Changing a minibinder against a DUF1499 protein

The target is a DUF1499 domain-containing protein from a Bdellovibrionales bacterium.

Target sequence: MGLYPPLINDITTDYQNPPAFLFHAKEEPKRTWTYPQEQAKDQKKNYPEVQPLEGPSDMSADQVFVVVLEVAREQKDWKILFTDKDNRRIEGSAVTALLRFRDDFAIEVRTFAEGDIPAKTQVHMRSKSRLGRSDFGANSKRIVSFFAQVKKRFSQGN

Starting binder sequence: DELEEAIAEFRYLGQVFAEDVEYYRSQPDQLDERDLREIEAMAILVRINRRAADILAEILRRRRAAA

Predicted structure:
């Protein structure tokens, strides 16, 4: 039975415009930071719960970013390495429990202006492991768990 | 059945980690100290998965002998 974890370890909420590791790429230019498009089908099949988070209609993108950054700073075992408030981007690293594997993440708060439709805000995230072929679901769980915490913070009001 | 599938899964995961460890150790000049610590963690995962498979295989053998 297909209970083996897929051999992927780079998880994104947007396959066409994955959050970029701009800060990470400057710090470690010899590593590959490109999202592996050939693995997108495996991600969609195995981790369909990884979706962008919708921002509340009554919050601006900047207000959403403040909440996202607050929640990110509260995460145990995360290090925020780079914050760009003007472009609403965060880059950082996370360490898994017990064995201390390193994962890197990038978070972006984006607006979408589609013609006559009012602008909408989405939170996007990408989380990838440094080593190995499979993350055993760690990166997808990180995104889903983080977004659940952000969503809960939205409902606690401004 | 469920026990045979679990044994196979642990052996598969042990083999995946072992291949990754071998791959990285074949390229030692490109690894920093943090990379080396993570590779050692992968080596621990090899041992954990293989031992789990061995334990479950022994349980299965004892169950079949008692049947």

All structures and effects described here are a model's predictions, and none has been verified by experiment.

The first mutant carries D32L and D35E. The binder's loop residue D32 grazes target R102, while D35, in helix 2, forms a salt bridge with it. This mutant is predicted to be a worse binder than the parent sequence, which stays in place. It has no reliable pose, so any explanation is tentative, but removing one acid and lengthening another may spoil the fit around the arginine.

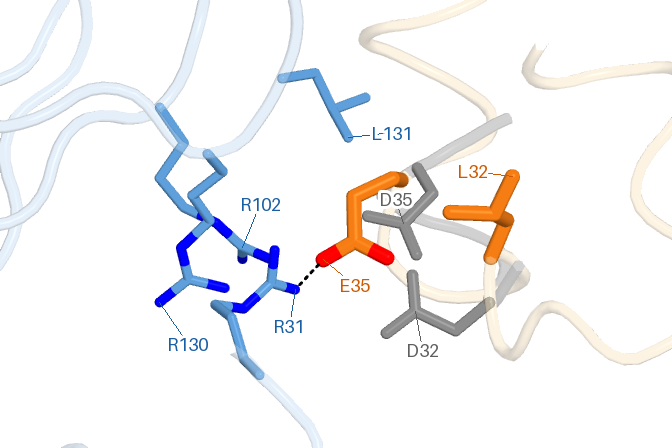
D32L and D35E near target R31, R102 and L131, with old side chains gray, new ones orange and target residues blue. Dashes in these pictures mark polar contacts in a single prediction; the text follows the consensus of the predictions, so the two can differ.

Next come F17W, Y24S and Q30L. In helix 1, F17 rests on target F136, and Y24 touches target L131 and hydrogen-bonds to the G132 backbone; loop residue Q30 has no steady partner. With these changes, the binder is expected to grip the target worse. W17 reaches target F101 as well as F136, S24 keeps the tyrosine's contacts, and L30 brushes target R31. Binder L13 loses target P5, but the contacts do not clearly explain the decline.

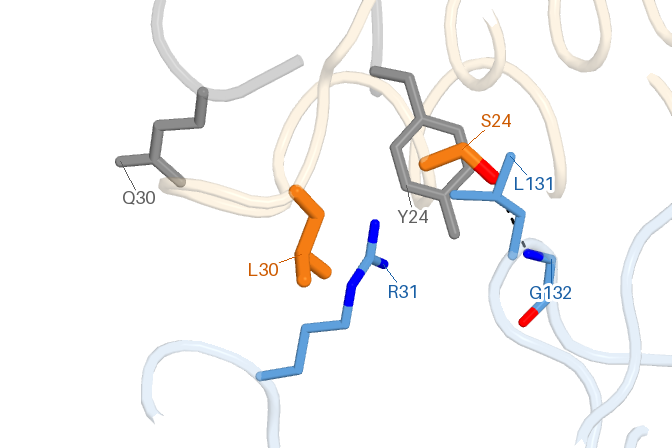
Y24S and Q30L with target R31, L131 and G132.

V16F and M42I alter a helix 1 valine touching target L7 and a helix 2 methionine touching target F101 and L131. The predicted outcome is essentially unchanged affinity, and the parent sequence is kept. F16 adds target R133 and F136, while I42 retains only F101, so gains and losses may cancel.

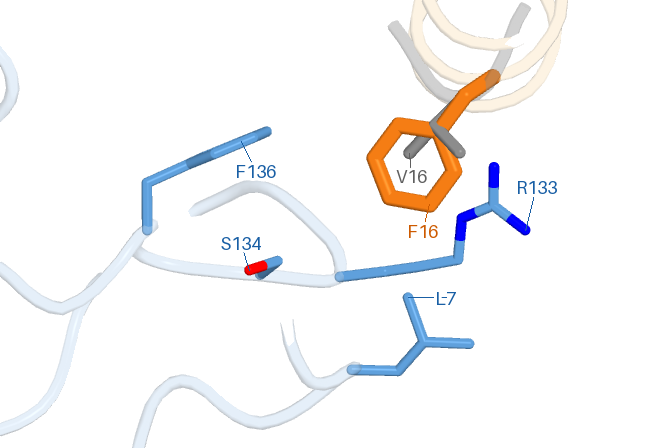
V16F beside target L7, R133 and F136.

Another mutant combines E19F, R34A and M42L. E19, in helix 1, pairs with target R133; R34, in helix 2, lies against the like-charged target R102; and M42 touches target F101 and L131. The model makes this a worse binder than the parent sequence. F19 meets R133 without a salt bridge, A34 scarcely reaches R102, and L42 loses L131. Any relief of charge repulsion apparently fails to offset the combined losses.

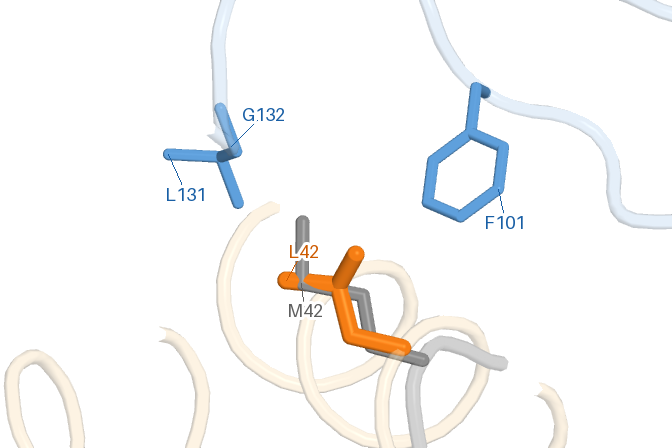
M42L near target F101, L131 and G132.

E9Q and L13I, in helix 1, arrive with E38D in helix 2. E9 touches target Y4, and L13 touches target P5 and F136. E38 lies against target F101, L131 and R102, engaging both the arginine's charge and its backbone. With these changes, the binder is predicted to grip better, and it becomes the parent sequence. Q9 moves to target L3, I13 keeps F136, and D38 keeps F101 and the salt bridge. Binder Y12 gains a hydrogen bond to the target's P5 backbone. The helices may settle more favorably, though no single change can be credited.

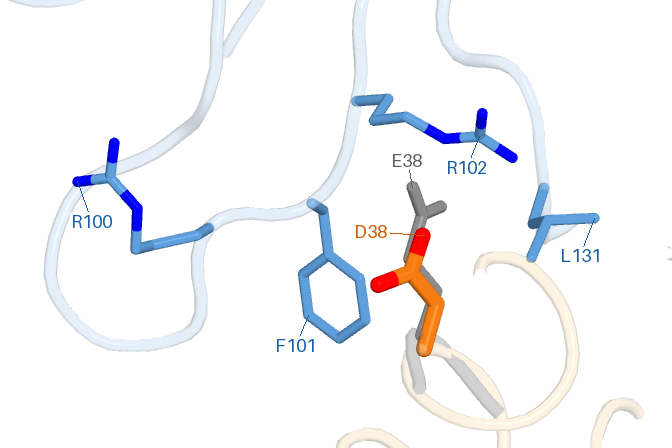
E38D among target R100, F101, R102 and L131.

E19L and D20S replace two helix 1 acids that form salt bridges with target R133; D20 also bonds to that residue's backbone and touches target G132. The predicted outcome is a large loss of affinity. S20 keeps the backbone bond, but L19 makes only glancing contact, and binder Y24 loses its bond to G132. Removing both acids beside the arginine may loosen this whole region.

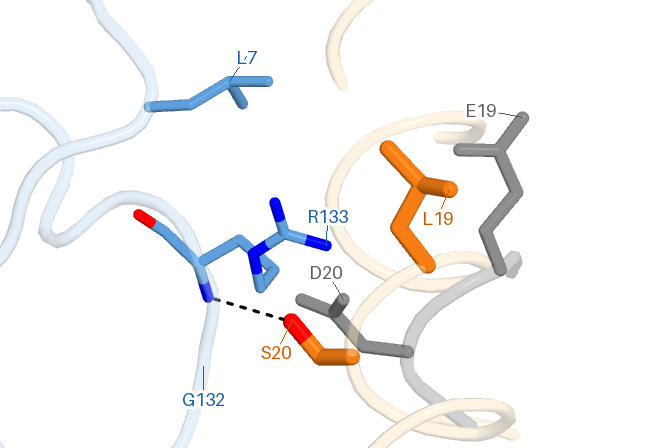
E19L and D20S beside target L7, G132 and R133.

D20I and R34Y change the aspartate that holds target G132 and R133, and the arginine that touches target R102 and, in this parent sequence, bonds to the R100 backbone. The mutant is predicted to be a far worse binder. The model cannot place it with confidence. One plausible cause is that an isoleucine side chain cannot hydrogen-bond to the target loop.

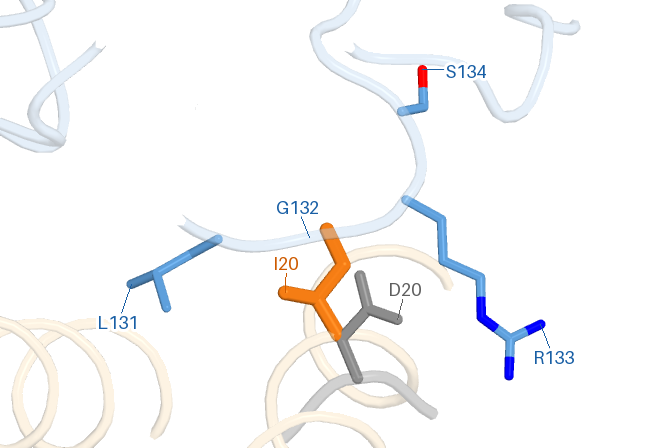
D20I by the target loop from L131 to S134.

D20N and Y24S both face that loop, where D20 engages target G132 and R133, and Y24 engages L131 and G132. With this pair, the binder is expected to grip better, and both changes are carried forward. N20 bonds to the backbones of target R133 and S134, while S24 keeps the G132 bond. Binder Y23 now lies against the loop, and Q30 bonds to target R31. The gain comes although positions 19, 20 and 38 lose their salt bridges. An amide both donates and accepts hydrogen bonds, which may suit this backbone better than a charge does.

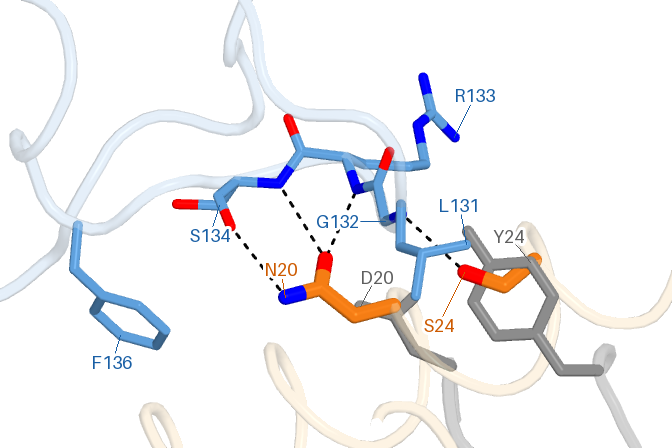
D20N and Y24S with target L131, G132, R133 and S134.

The next changes are S24L, D35Y and D38V. S24 bonds to target G132, D35 pairs with target R31 and R102, and D38 touches target F101. The predicted outcome is a large loss of affinity. No dependable pose emerges, but these more hydrophobic side chains probably forfeit the hydrogen bond and salt bridges, and the larger ones may crowd the site.

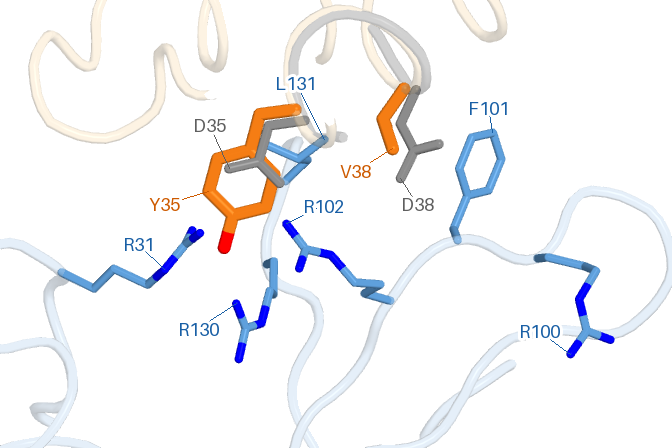
D35Y and D38V, laid onto the parent sequence's pose, near target R31, F101 and R102.

E5F, Y12F and D32P follow. In helix 1, E5 grazes target L3, and Y12 lies on target Y4 and P5, bonding to the P5 backbone. D32 pairs with target R31 and R102. This mutant is modelled as a far worse binder than the parent sequence. F5 finds no steady partner, F12 packs without the hydrogen bond, and P32 forms no salt bridges. Binder Q30 also lets go of target R31 and T32. The missing hydroxyl, the missing charge or a proline-stiffened loop could each contribute.

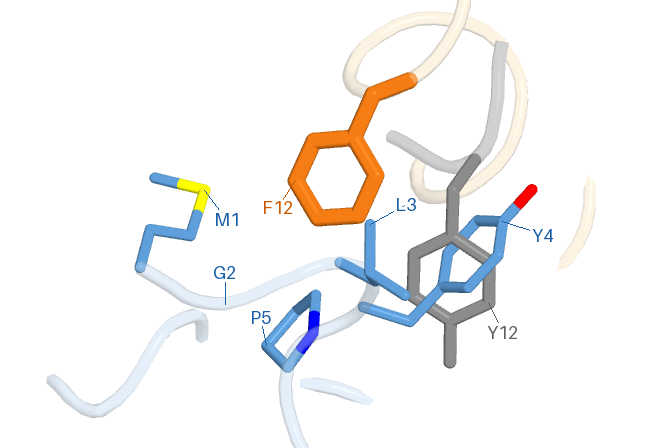
Y12F beside target L3, Y4 and P5.

I13V and N20T alter the isoleucine on target F136 and the asparagine bonded to target R133 and S134. With them, the binder is predicted to grip far worse. V13 still touches F136, whereas T20 rests on target L131 and G132 without either backbone bond, and binder Y23 leaves the loop. Losing the amide is the likelier cause, though it is not tested alone.

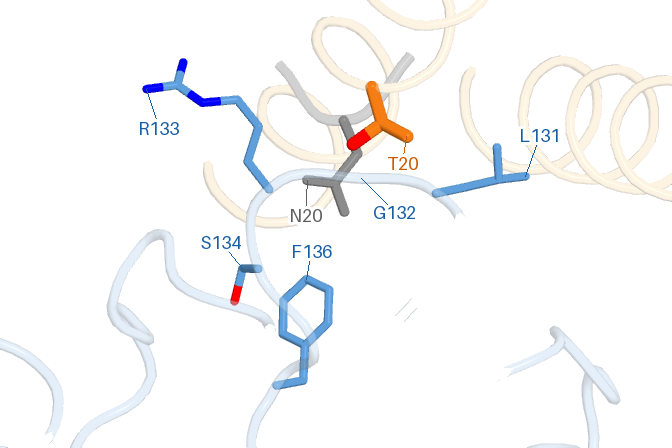
N20T near target L131, G132, R133 and S134.

Y12E and D38I replace the tyrosine on target Y4 and P5 and the aspartate on target F101. The predicted outcome is a loss of affinity. E12 keeps only Y4, while I38 adds target L131. That extra hydrophobic contact seems insufficient to repay the lost tyrosine interactions and binder Q30's release of target R31.

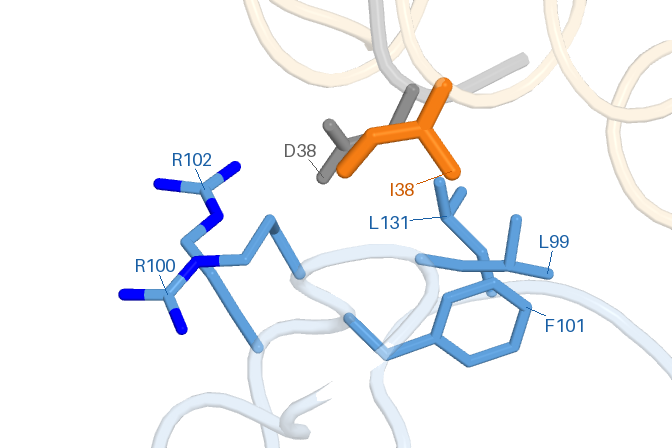
D38I among target L99, F101, R102 and L131.

Q27E and L36Y, at loop and helix 2 positions without steady target contacts, accompany D38E, where the aspartate touches target F101. The mutant is expected to be a worse binder than the parent sequence. E27 and Y36 remain unengaged, and E38 adds target L131 and a salt bridge to R102. Binder Q30 loses target R31 and T32, so a shifted binder loop may outweigh the new bridge.

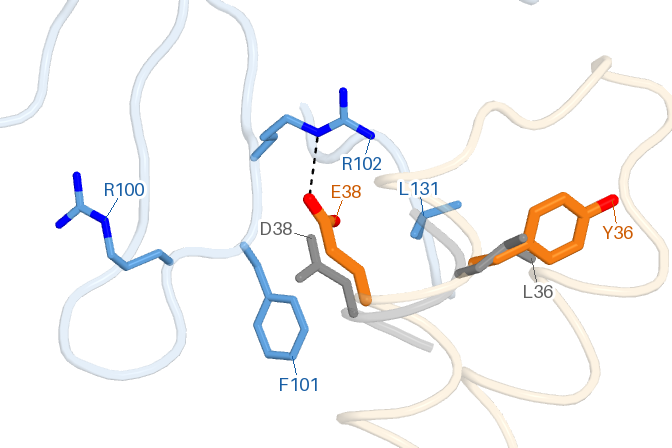
L36Y and D38E with target F101, R102 and L131.

F17W and Q30L now appear as a pair. F17 touches target F136, while Q30 lies on target K30 and R31 and hydrogen-bonds to R31 and T32. With these changes, the binder is predicted to grip better, and it becomes the parent sequence. W17 spans target F101 and F136, and L30 keeps the packing without the hydrogen bonds. Binder E19 regains target R133. The larger ring plausibly fills the space between the two phenylalanines. Both changes, together with Y24S, lowered the starting design's predicted affinity, so their value seems to depend on the other changes adopted since.

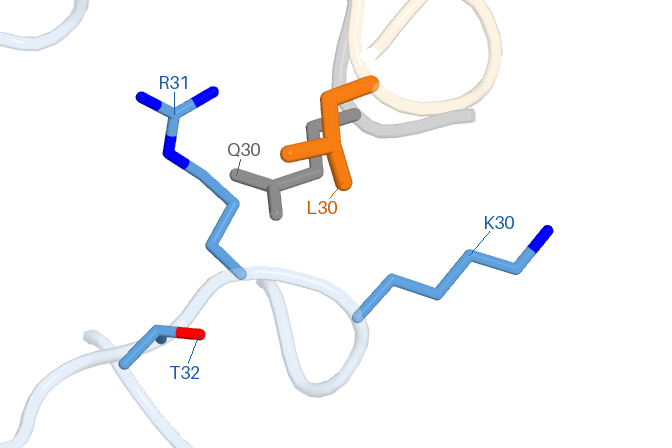
Q30L beside target K30, R31 and T32.

V16A and D38E change the valine on target L7 and F136 and the aspartate on target F101. The predicted outcome is a large loss of affinity. A16 no longer reaches L7. E38 again gains target R102 and L131, and again the binder loop, now at L30, comes off target R31. The recurrence suggests that the longer acid shifts the binder, while alanine probably leaves a gap.

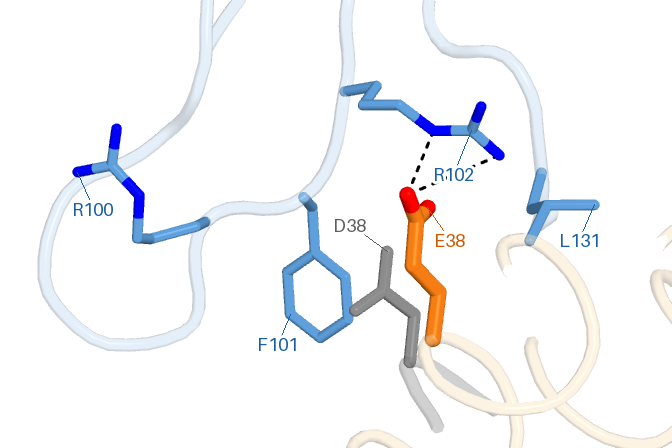
D38E among target R100, F101, R102 and L131.

D35N and M42A alter the aspartate paired with target R102 and the methionine on target F101 and L131. This mutant is computed to be a far worse binder than the parent sequence. N35 offers R102 a hydrogen bond in place of the salt bridge, and A42 hardly reaches F101. Weaker charge pairing and lost hydrophobic cover may both matter.

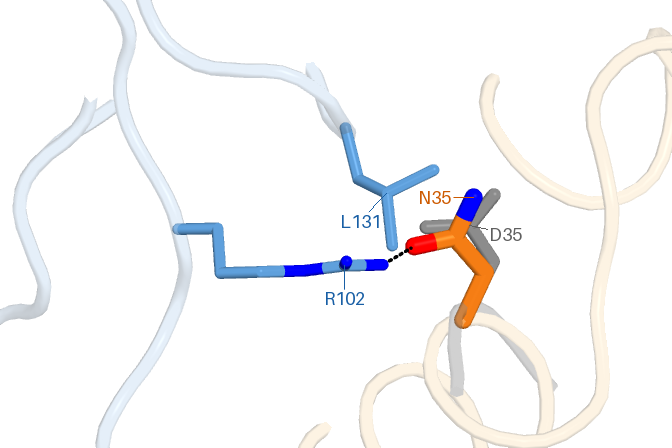
D35N beside target R102 and L131.

Y12L, D38W and M42Y replace the tyrosine bonded to target P5 and two residues that touch target F101. With them, the binder is expected to grip far worse. L12 touches target L3 and Y4 but loses P5, W38 moves to target R100, and Y42 keeps F101 without L131. Binder I13, V16 and E19 also lose contacts, suggesting that bulky rings on helix 2 displace helix 1.

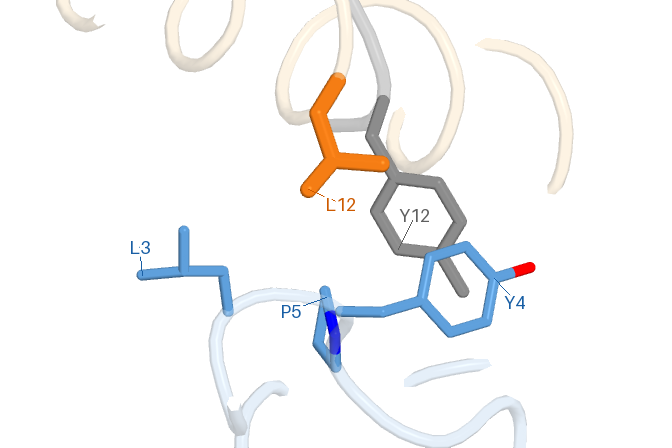
Y12L near target L3, Y4 and P5.

N20Y, Y23W and D35S change the asparagine bonded to target R133 and S134, the helix 1 tyrosine on target G132 and R133, and the aspartate paired with target R102. The predicted outcome is a large loss of affinity. The pose is too uncertain to read, but larger rings may not fit against the target loop, and serine cannot form the salt bridge.

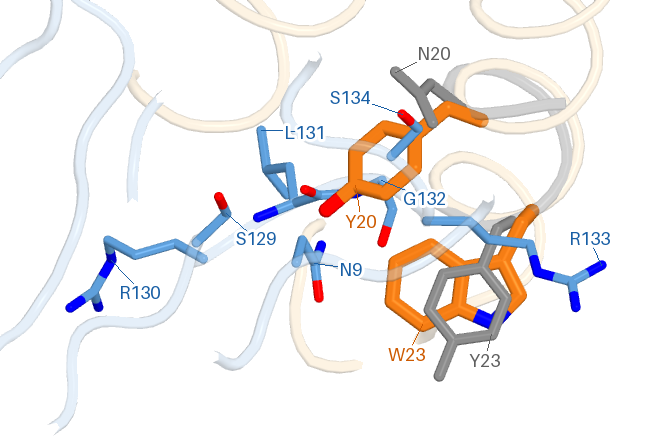
N20Y and Y23W, laid onto the parent sequence's pose, near target L131, G132, R133 and S134.

The best design overall carries E9Q, L13I, F17W, D20N, Y24S, Q30L and E38D. It is predicted to bind far better than the starting design, and its interface is modelled with confidence.

Final binder sequence: DELEEAIAQFRYIGQVWAENVEYSRSQPDLLDERDLRDIEAMAILVRINRRAADILAEILRRRRAAA

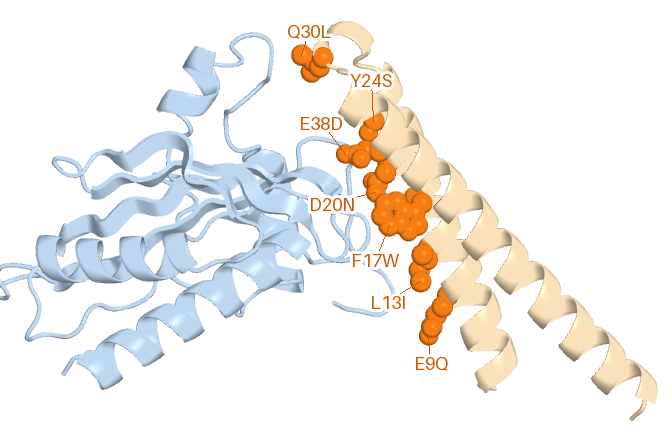
The whole final complex, with the target pale blue, the binder pale orange and the side chains that differ from the start as orange spheres.

The predictions favor a binder that covers the target's hydrophobic residues and hydrogen-bonds to the exposed backbone nearby. Binder I13, V16 and W17 cover target F136, with V16 also reaching L7, while W17, A41 and M42 surround target F101. Phenylalanine at 16 and isoleucine at 42 are tolerated together. The backbone bonds call for particular polar groups: tyrosine at 12 for target P5, asparagine at 20 for target R133 and S134, and a hydroxyl-bearing residue at 24 for target G132. Acids at 32 and 35 complement target R102, leucine at 30 lies along target K30 and R31, and a short aspartate is favored at 38 even though glutamate makes more contacts.

Because every mutant combines changes, these preferences are inferences. The predictions argue against shrinking binder positions 16 or 42 to alanine, replacing Y12 or D35, putting hydrophobic or bulky residues at 20 or 38, and using serine or threonine at 20. They favor side chains that fit their own site while preserving contacts across the rest of the interface.